# Mutating a nanobody against a DUF985 protein

The target is a DUF985 domain-containing protein from Spirochaetota: MNLKEYAKTFDLLPLEGEGGFFRRVHTFKDGSVIYYALDKEDFSHTHRLMTEEVWFHLDGSPVTIVLIDPEGNEEEHLLDKSNPILVVPGLWWQSARPKEGAALCATVMSPAWNEEEFTLAEEAFVNLHPKTRRLVQ

The starting binder is a nanobody (VHH): EVQLVESGGGLVQTGGSLRLSCTASGSISKFPNMGWYRQVPGTQYELVAGIVSRTTLVYEDSVKGRFTISRDNAKNTLYLQMNSLKPEDTGMYYCAGVDILTGRASWGQGTQVTVSS

Modelled complex:
């Protein structure tokens, strides 16, 4: 299933800034759940959330996720049927890109109260982190 | 807030050496991630060398073995030792401190390096 087919099947819209396609499935008092679909061309660019986000692999290609901790250290993770859940701590930087084709995920996150911040990384930040740079270029 | 000032650029012949310095107006220890960048045609900036997580050194392949990045926290200075210079190293060199919390860079104004044949 390609990205356009995921978007049509699950009624997804483009996610501005970050990339990929999403739809909010549910909002609860302190968080939300979304569908999130991405491919090699339209993927989750390097960004930071103030709050914790949990990724769930649902269908399609394995997804490589590279994290940067608050000290600048990188971690590379593979999200797939064998390892379907990844917790991204708040304030860590993250990038996600499928290895081959399109992928469908869900994510759950608890937004920051009234000051929720989504921050895209500048190119200089990305270029300083080799695993991230390799993933998103 | 923190200002960065580069120095040490100039004209040098192929095979020569230069040492670039980047002095901060405040504590350089606020930047666990810092780097030297140069302007390359077709892009705005290319990383030359960096320090990540205060101690991990990163180099572009084209400068590996020829350039050495270092920092002196007591002097609030980041250095780039450039040896065996080639005409391809010609460019404007910028120092940047990268804020891990915001993902933004604080840039100096640059210093010109020109390598003649």
């Amino acid at each position: 299933m390609n990205l356009k087919e995921y978007a049509k099947t699950f009624d997804l819209l483009p996610l501005e800034g970050e990339g990929g396609f999403f739809r909010r499935v549910h909002t609860f008092k302190d968080g939300s759940v979304i569908y999130y679909a991405l491919d090699k061309e339209d993927f989750s660019h390097t960004h930071r959330l103030m709050t914790e986000e949990v990724w769930f692999h649902l269908d399609g290609s394995p997804v490589t996720i590279v994290l940067i901790d608050p000290e600048g250290n990188e971690e590379e993770h593979l999200l797939d049927k064998s390892n379907p859940i990844l917790v991204v701590p708040g304030l860590w930087w993250q990038s996600a890109r499928p290895k081959e084709g399109a992928a469908l995920c869900a994510t759950v996150m608890s937004p920051a109260w009234n000051e929720e911040e989504f921050t895209l990384a500048e190119e200089a930040f990305v270029n300083l982190h080799p695993k991230t740079r390799r993933l998103v270029q | 807030e923190v200002q960065l000032v580069e120095s040490g650029g100039g004209l040098v012949q192929t095979g020569g050496s230069l040492r670039l310095s980047c002095t901060a107006s405040g504590s350089i220890s606020k930047f666990p991630n810092m780097g030297w960048y140069r302007q390359v045609p077709g892009t705005q900036y290319e990383l030359v060398a960096g320090i990540v997580s205060r101690t991990t050194l990163v180099y572009e392949d084209s400068v590996k073995g020829r350039f050495t990045i270092s920092r002196d926290n007591a002097k609030n200075t980041l250095y780039l030792q450039m040896n065996s210079l080639k005409p391809e190293d010609t460019g404007m060199y910028y120092c940047a401190g990268v804020d891990i919390l915001t993902g933004r860079a604080s840039w100096g104004q640059g210093t010109q390096v020109t390598v003649s044949s």

The site includes a helical stretch of the target bearing Ala124, Phe125, Leu128 and Pro130, followed by Arg133 and Arg134. Loops contribute Glu71, Glu122 and His129, and strands add Arg48, Asn73 and Trp93. The nanobody meets this surface with all three CDR loops and part of its framework. Numbering is sequential along each chain and follows no antibody scheme.

All structures and outcomes here are predictions, with no affinity measurements behind them. Each variant is made from, and compared with, the best design so far, called the template.

## S53G

Predicted affinity rises with S53G, which becomes the template. In CDR2, Ser53 hydrogen-bonds to the target's Asn73 and Glu71 backbone, whereas glycine only grazes Glu71. Binder Arg104 also loses its salt bridge to target Glu122. These losses do not explain the gain, though glycine may let the loop turn more easily.

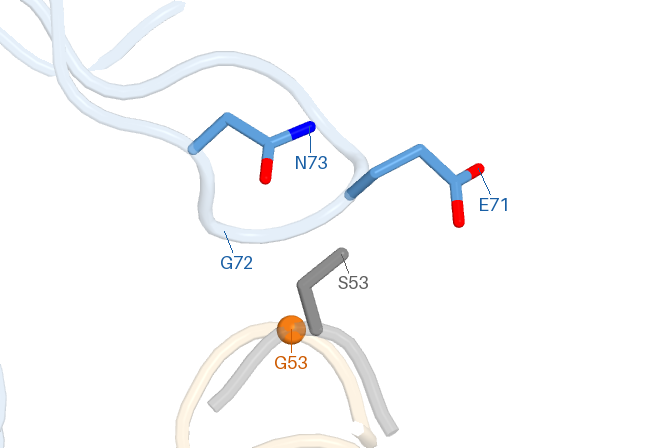
S53G beside target Glu71, Gly72 and Asn73, with the old side chain gray, the new orange and the target's residues blue. Only one of the repeated predictions is pictured each time, with dashes for its possible hydrogen bonds; a bond that most other predictions lack is treated as absent in the text.

## G103Q

G103Q scores far below the template. Gly103 in CDR3 makes a backbone-to-backbone hydrogen bond with target Glu122, but the glutamine variant cannot be placed reliably on the target. A side chain this long may not fit where the chains run so close.

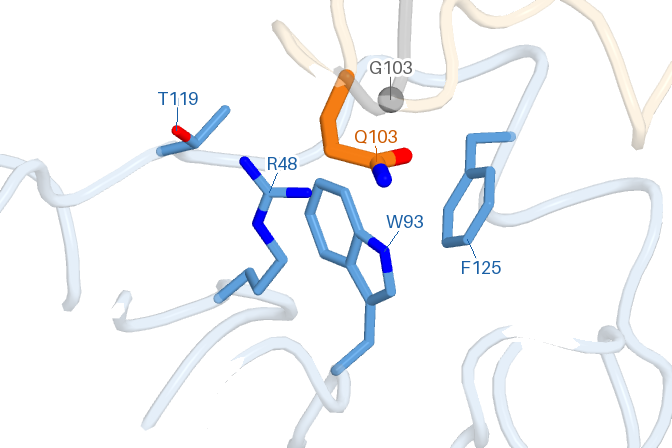
G103Q with target Arg48, Trp93, Thr119 and Phe125.

## T102I

T102I is predicted to be damaging. Both side chains at this CDR3 position only brush the target's Arg48, Trp93 and Thr119. Binder Arg104 regains its salt bridge, but binder Tyr37 and Val98 lose their packing against target Ala124, and binder Leu47 against target Asn127. The cost may therefore be an indirect loosening along the helix.

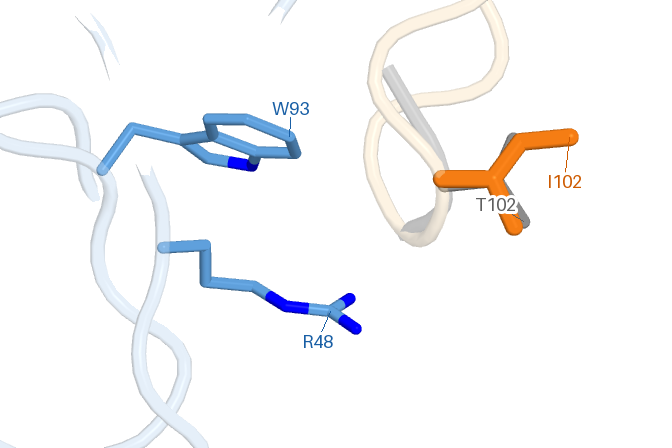
T102I near target Arg48 and Trp93.

## N33S/V58E

With N33S/V58E, predicted affinity rises sharply, and both mutations enter the template. In CDR1, Ser33 keeps the hydrogen bond that asparagine makes to target His129 and also rests against target Leu128. In CDR2, Glu58 lies against target Pro130, as valine does. Binder Pro32 and Ile100 gain packing on target Glu71 and Trp93 respectively, while some helix contacts are lost.

The smaller serine may let CDR1 settle closer, and glutamate brings a negative charge toward the target's Arg133 and Arg134. Since the mutations arrive together, neither can take the credit alone.

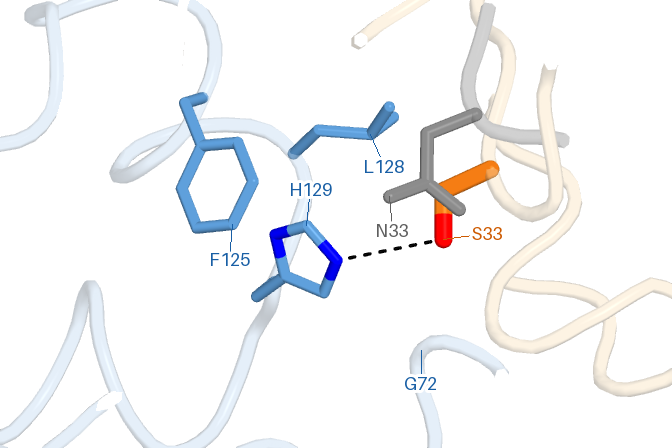
N33S among target Gly72, Phe125, Leu128 and His129.

## L101F/G103S

L101F/G103S is predicted to be advantageous, and the pair is carried forward. Binder residue 101 keeps its backbone hydrogen bond to target Arg48, with no clear new contact from the ring. Binder Ser103, like glycine, bonds to the target's Glu122 backbone, and it adds packing against Trp93, Ala121 and Phe125. Framework Tyr37 switches its hydrogen bond from target Ala124 to Asn127.

Serine plausibly fills a space too small for glutamine, although its effect cannot be separated from that of the phenylalanine.

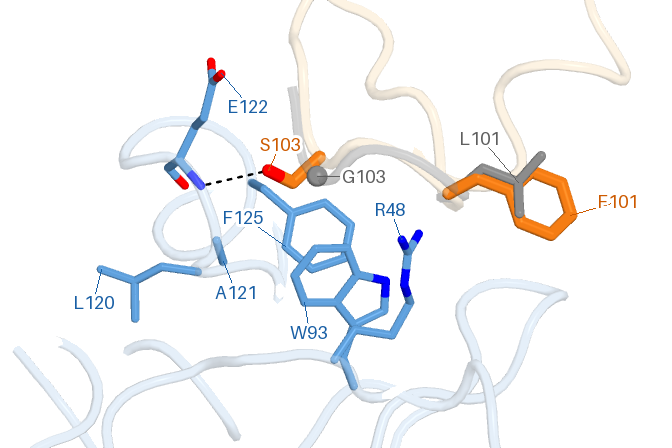
L101F/G103S with target Arg48, Trp93, Ala121, Glu122 and Phe125.

## E58I/S103G

Predicted affinity falls with E58I/S103G. In the current template, binder Glu58 forms salt bridges with target Arg133 and Arg134. Isoleucine packs against the target's Leu128 and Pro130 but has no charge to offer the arginines. Binder Gly103 keeps a hydrogen bond to target Glu122 and gives up serine's packing. Either loss could account for the decline.

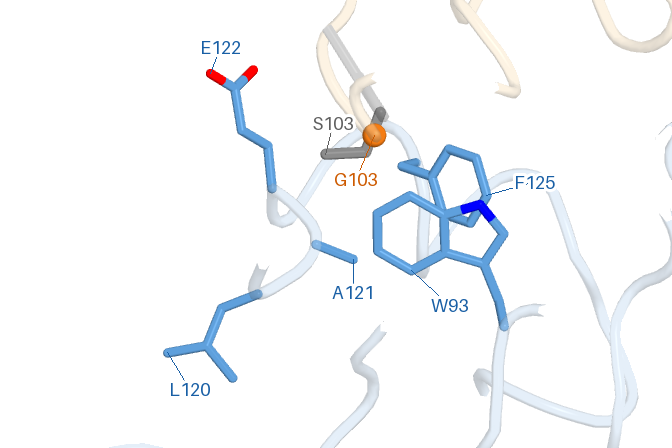
S103G beside target Trp93, Ala121, Glu122 and Phe125.

## I100G/T102W

I100G/T102W is predicted to be severely damaging. In the template, binder Ile100 lies against the target's Pro70 and Phe125 and bonds through its backbone to Trp93, while binder Thr102 makes only glancing contact. No trustworthy complex emerges for the variant. Removing a hydrophobic anchor and adding a bulky ring nearby could each unseat CDR3.

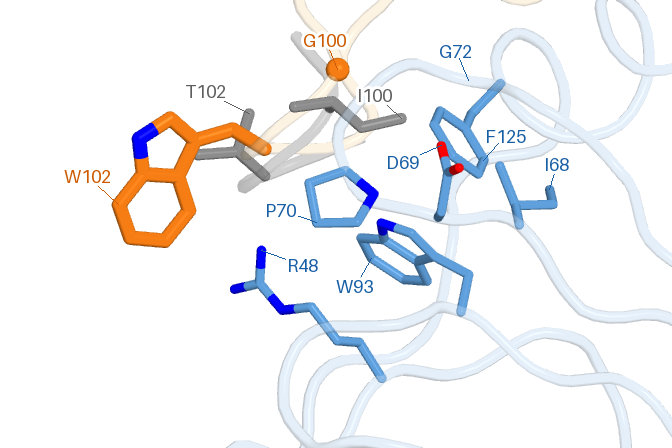
I100G/T102W with target Arg48, Pro70, Trp93 and Phe125.

## G53L

G53L lowers predicted affinity steeply. Leucine packs against target Glu71, which glycine hardly reaches. However, binder Pro32 loses its own contact with that residue, and binder Ser33 loses both its hydrogen bond and its packing with target His129. Bulk in CDR2 seems to displace CDR1, so one new contact comes at the expense of others.

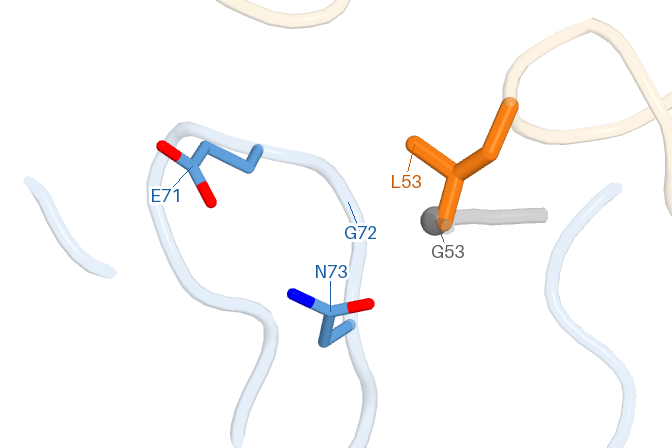
G53L next to target Glu71, Gly72 and Asn73.

## V52W/R104K

The variant V52W/R104K scores far below the template. Val52 in CDR2 nestles against the target's Leu128, His129 and Pro130. Of these, tryptophan keeps only Pro130 and reaches instead to target Asn73 and Glu74, suggesting that it is too large for valine's niche. In CDR3, Lys104 still touches target Glu122 but lacks arginine's salt bridge. The pairing leaves each mutation's share uncertain.

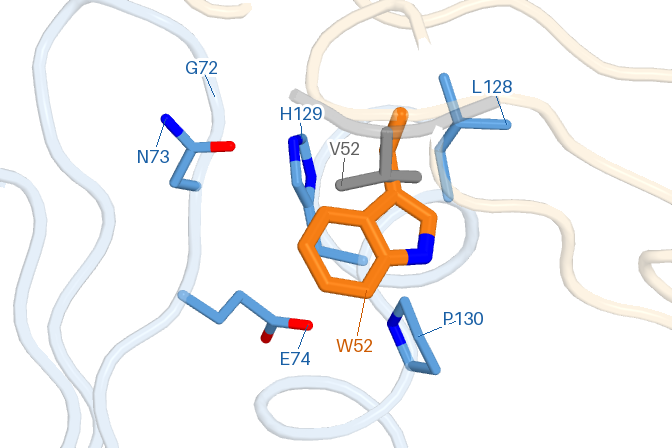
V52W among target Asn73, Glu74, Leu128, His129 and Pro130.

## S33W/G50Y

Predicted affinity falls heavily with S33W/G50Y. The template's Ser33 fits against target Leu128 and His129, and its Gly50, in CDR2, just reaches the same leucine. The variant's placement is too uncertain to read contacts from, but there is probably no room for two aromatic rings facing the helix.

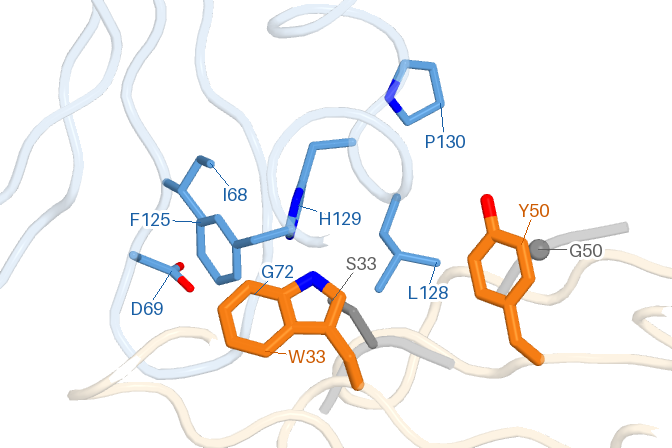
S33W/G50Y with target Gly72, Phe125, Leu128 and His129.

## R54Y/E58Y

R54Y/E58Y is predicted to be highly damaging. Binder Arg54 forms a salt bridge with target Glu71 and a backbone hydrogen bond with target Asn73, while binder Glu58 pairs with target Arg133 and Arg134. The tyrosines lose all of these and merely skim the surface. This suggests that CDR2 benefits from complementary charges, which neutral rings cannot supply.

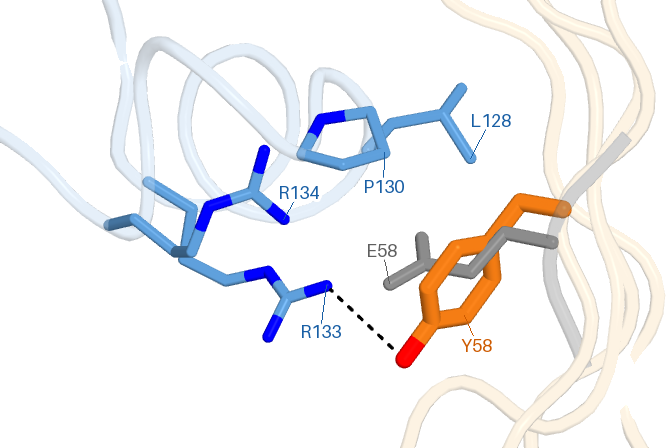
E58Y near target Leu128, Pro130, Arg133 and Arg134.

## R104Y

R104Y is predicted to be tolerated, scoring about level with the template, which keeps arginine. Tyrosine preserves the packing against target Glu122 without the salt bridge. That bridge therefore appears dispensable, which points to Trp52 as the likelier problem in V52W/R104K.

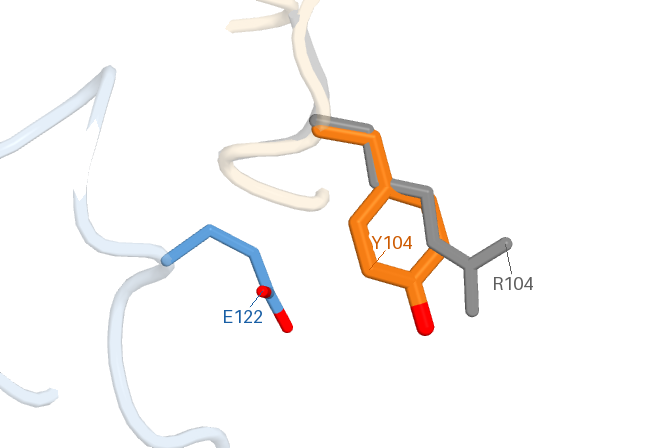
R104Y beside target Glu122.

## S33H

With S33H, predicted affinity drops sharply. Histidine loses serine's hydrogen bond to target His129 and makes only faint contact with that residue and target Leu128. Binder Pro32 and Val52 also lose their packing on target Glu71 and His129 respectively, as though the ring holds the surfaces apart.

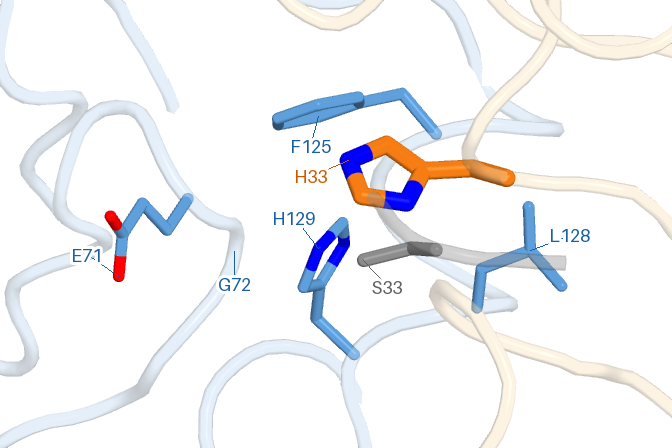
S33H among target Glu71, Gly72, Phe125, Leu128 and His129.

## S33P/I100G

S33P/I100G scores far below the template. Binder Pro33 still contacts target Leu128 and His129 but lacks serine's hydrogen bond. Binder Gly100 retains the backbone bond to target Trp93 while losing the packing on target Pro70 and Phe125. The nanobody shifts on the site, perhaps because two of its loops lose their grip at once.

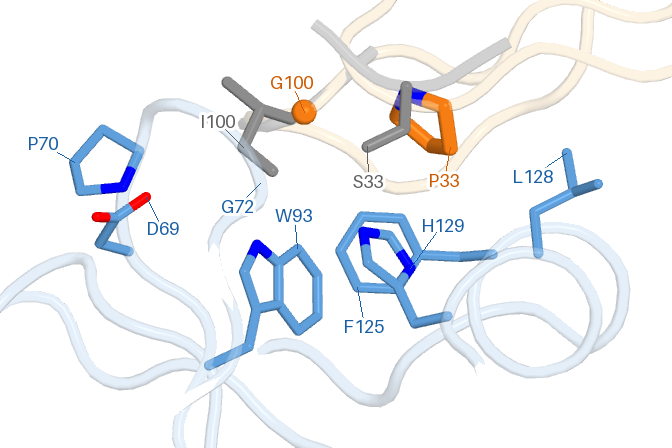
S33P/I100G with target Pro70, Trp93, Phe125, Leu128 and His129.

## G35K

A large fall in predicted affinity follows G35K. Gly35, at the end of CDR1, lightly touches target Leu128, and the lysine variant yields no dependable binding geometry. A long, charged side chain would probably be crowded against this hydrophobic part of the helix.

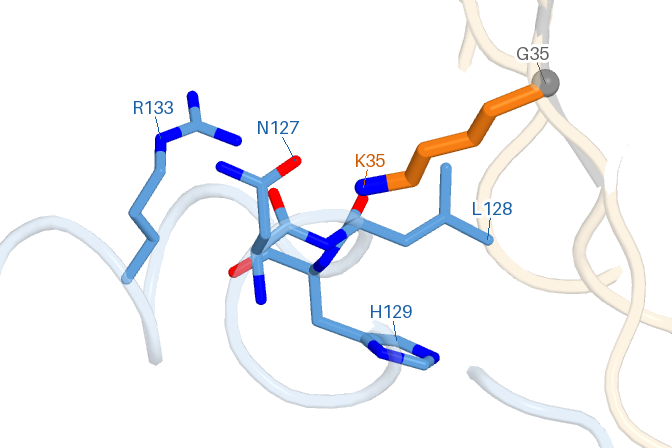
G35K laid onto the template's pose, with target Asn127, Leu128, His129 and Arg133.

## S33R

S33R is predicted to be strongly damaging. Arginine keeps serine's contacts with target Leu128 and His129 and adds hydrogen bonds to the target backbone at Gly72 and Leu128, so its own contacts do not explain the result. The cost may lie in making room for it: the binder's Pro32, Tyr37 and Val52 lose their respective contacts with target Glu71, Asn127 and His129, just as with S33H.

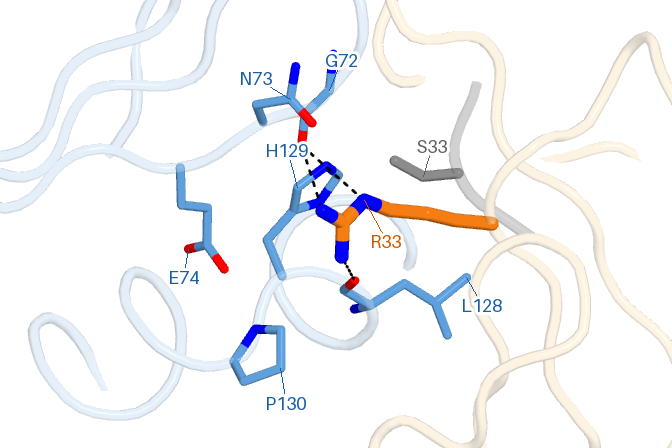
S33R among target Gly72, Asn73, Leu128 and His129.

## The final design

The best design carries N33S/S53G/V58E/L101F/G103S. Its predicted affinity is far above that of the starting nanobody, and its interface is modelled with confidence.

Final sequence: EVQLVESGGGLVQTGGSLRLSCTASGSISKFPSMGWYRQVPGTQYELVAGIVGRTTLEYEDSVKGRFTISRDNAKNTLYLQMNSLKPEDTGMYYCAGVDIFTSRASWGQGTQVTVSS

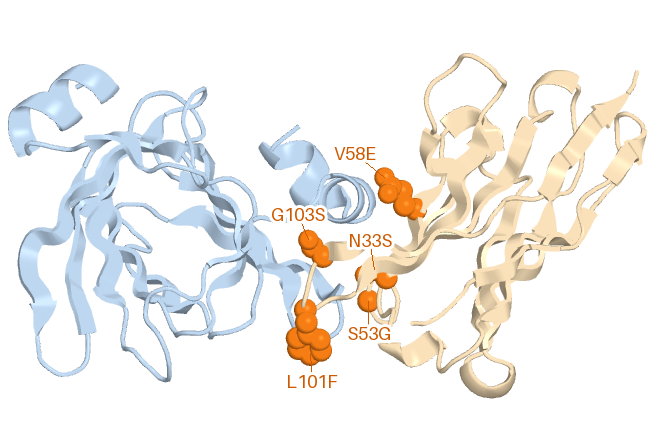
The whole final complex, with the target pale blue, the binder pale orange and the side chains that differ from the start as orange spheres.

## What this target wants from a binder

The predictions favor a close fit around the target's Phe125, Leu128 and His129. Binder Leu47, Val52, Val98 and Ile100 supply aliphatic packing, while a small hydrogen-bonding serine suits position 33. CDR3 also holds the target's Arg48, Trp93 and Glu122 through hydrogen bonds involving backbone atoms, and does best with a small Ser103 alongside Phe101.

Around this core, the favored CDR2 has glycine at 53 and matching charges on either side, with Arg54 facing target Glu71 and Glu58 facing target Arg133 and Arg134. Charge seems less important at binder position 104, where tyrosine serves about as well as arginine.

The main thing to avoid is bulk where the binder sits close. Large side chains at positions 33, 35, 53 and 103 each lower predicted affinity, even when they add contacts. Paired mutations suggest similar caution about enlarging positions 50 and 52, removing the Ile100 side chain, or giving up the charges at 54 and 58.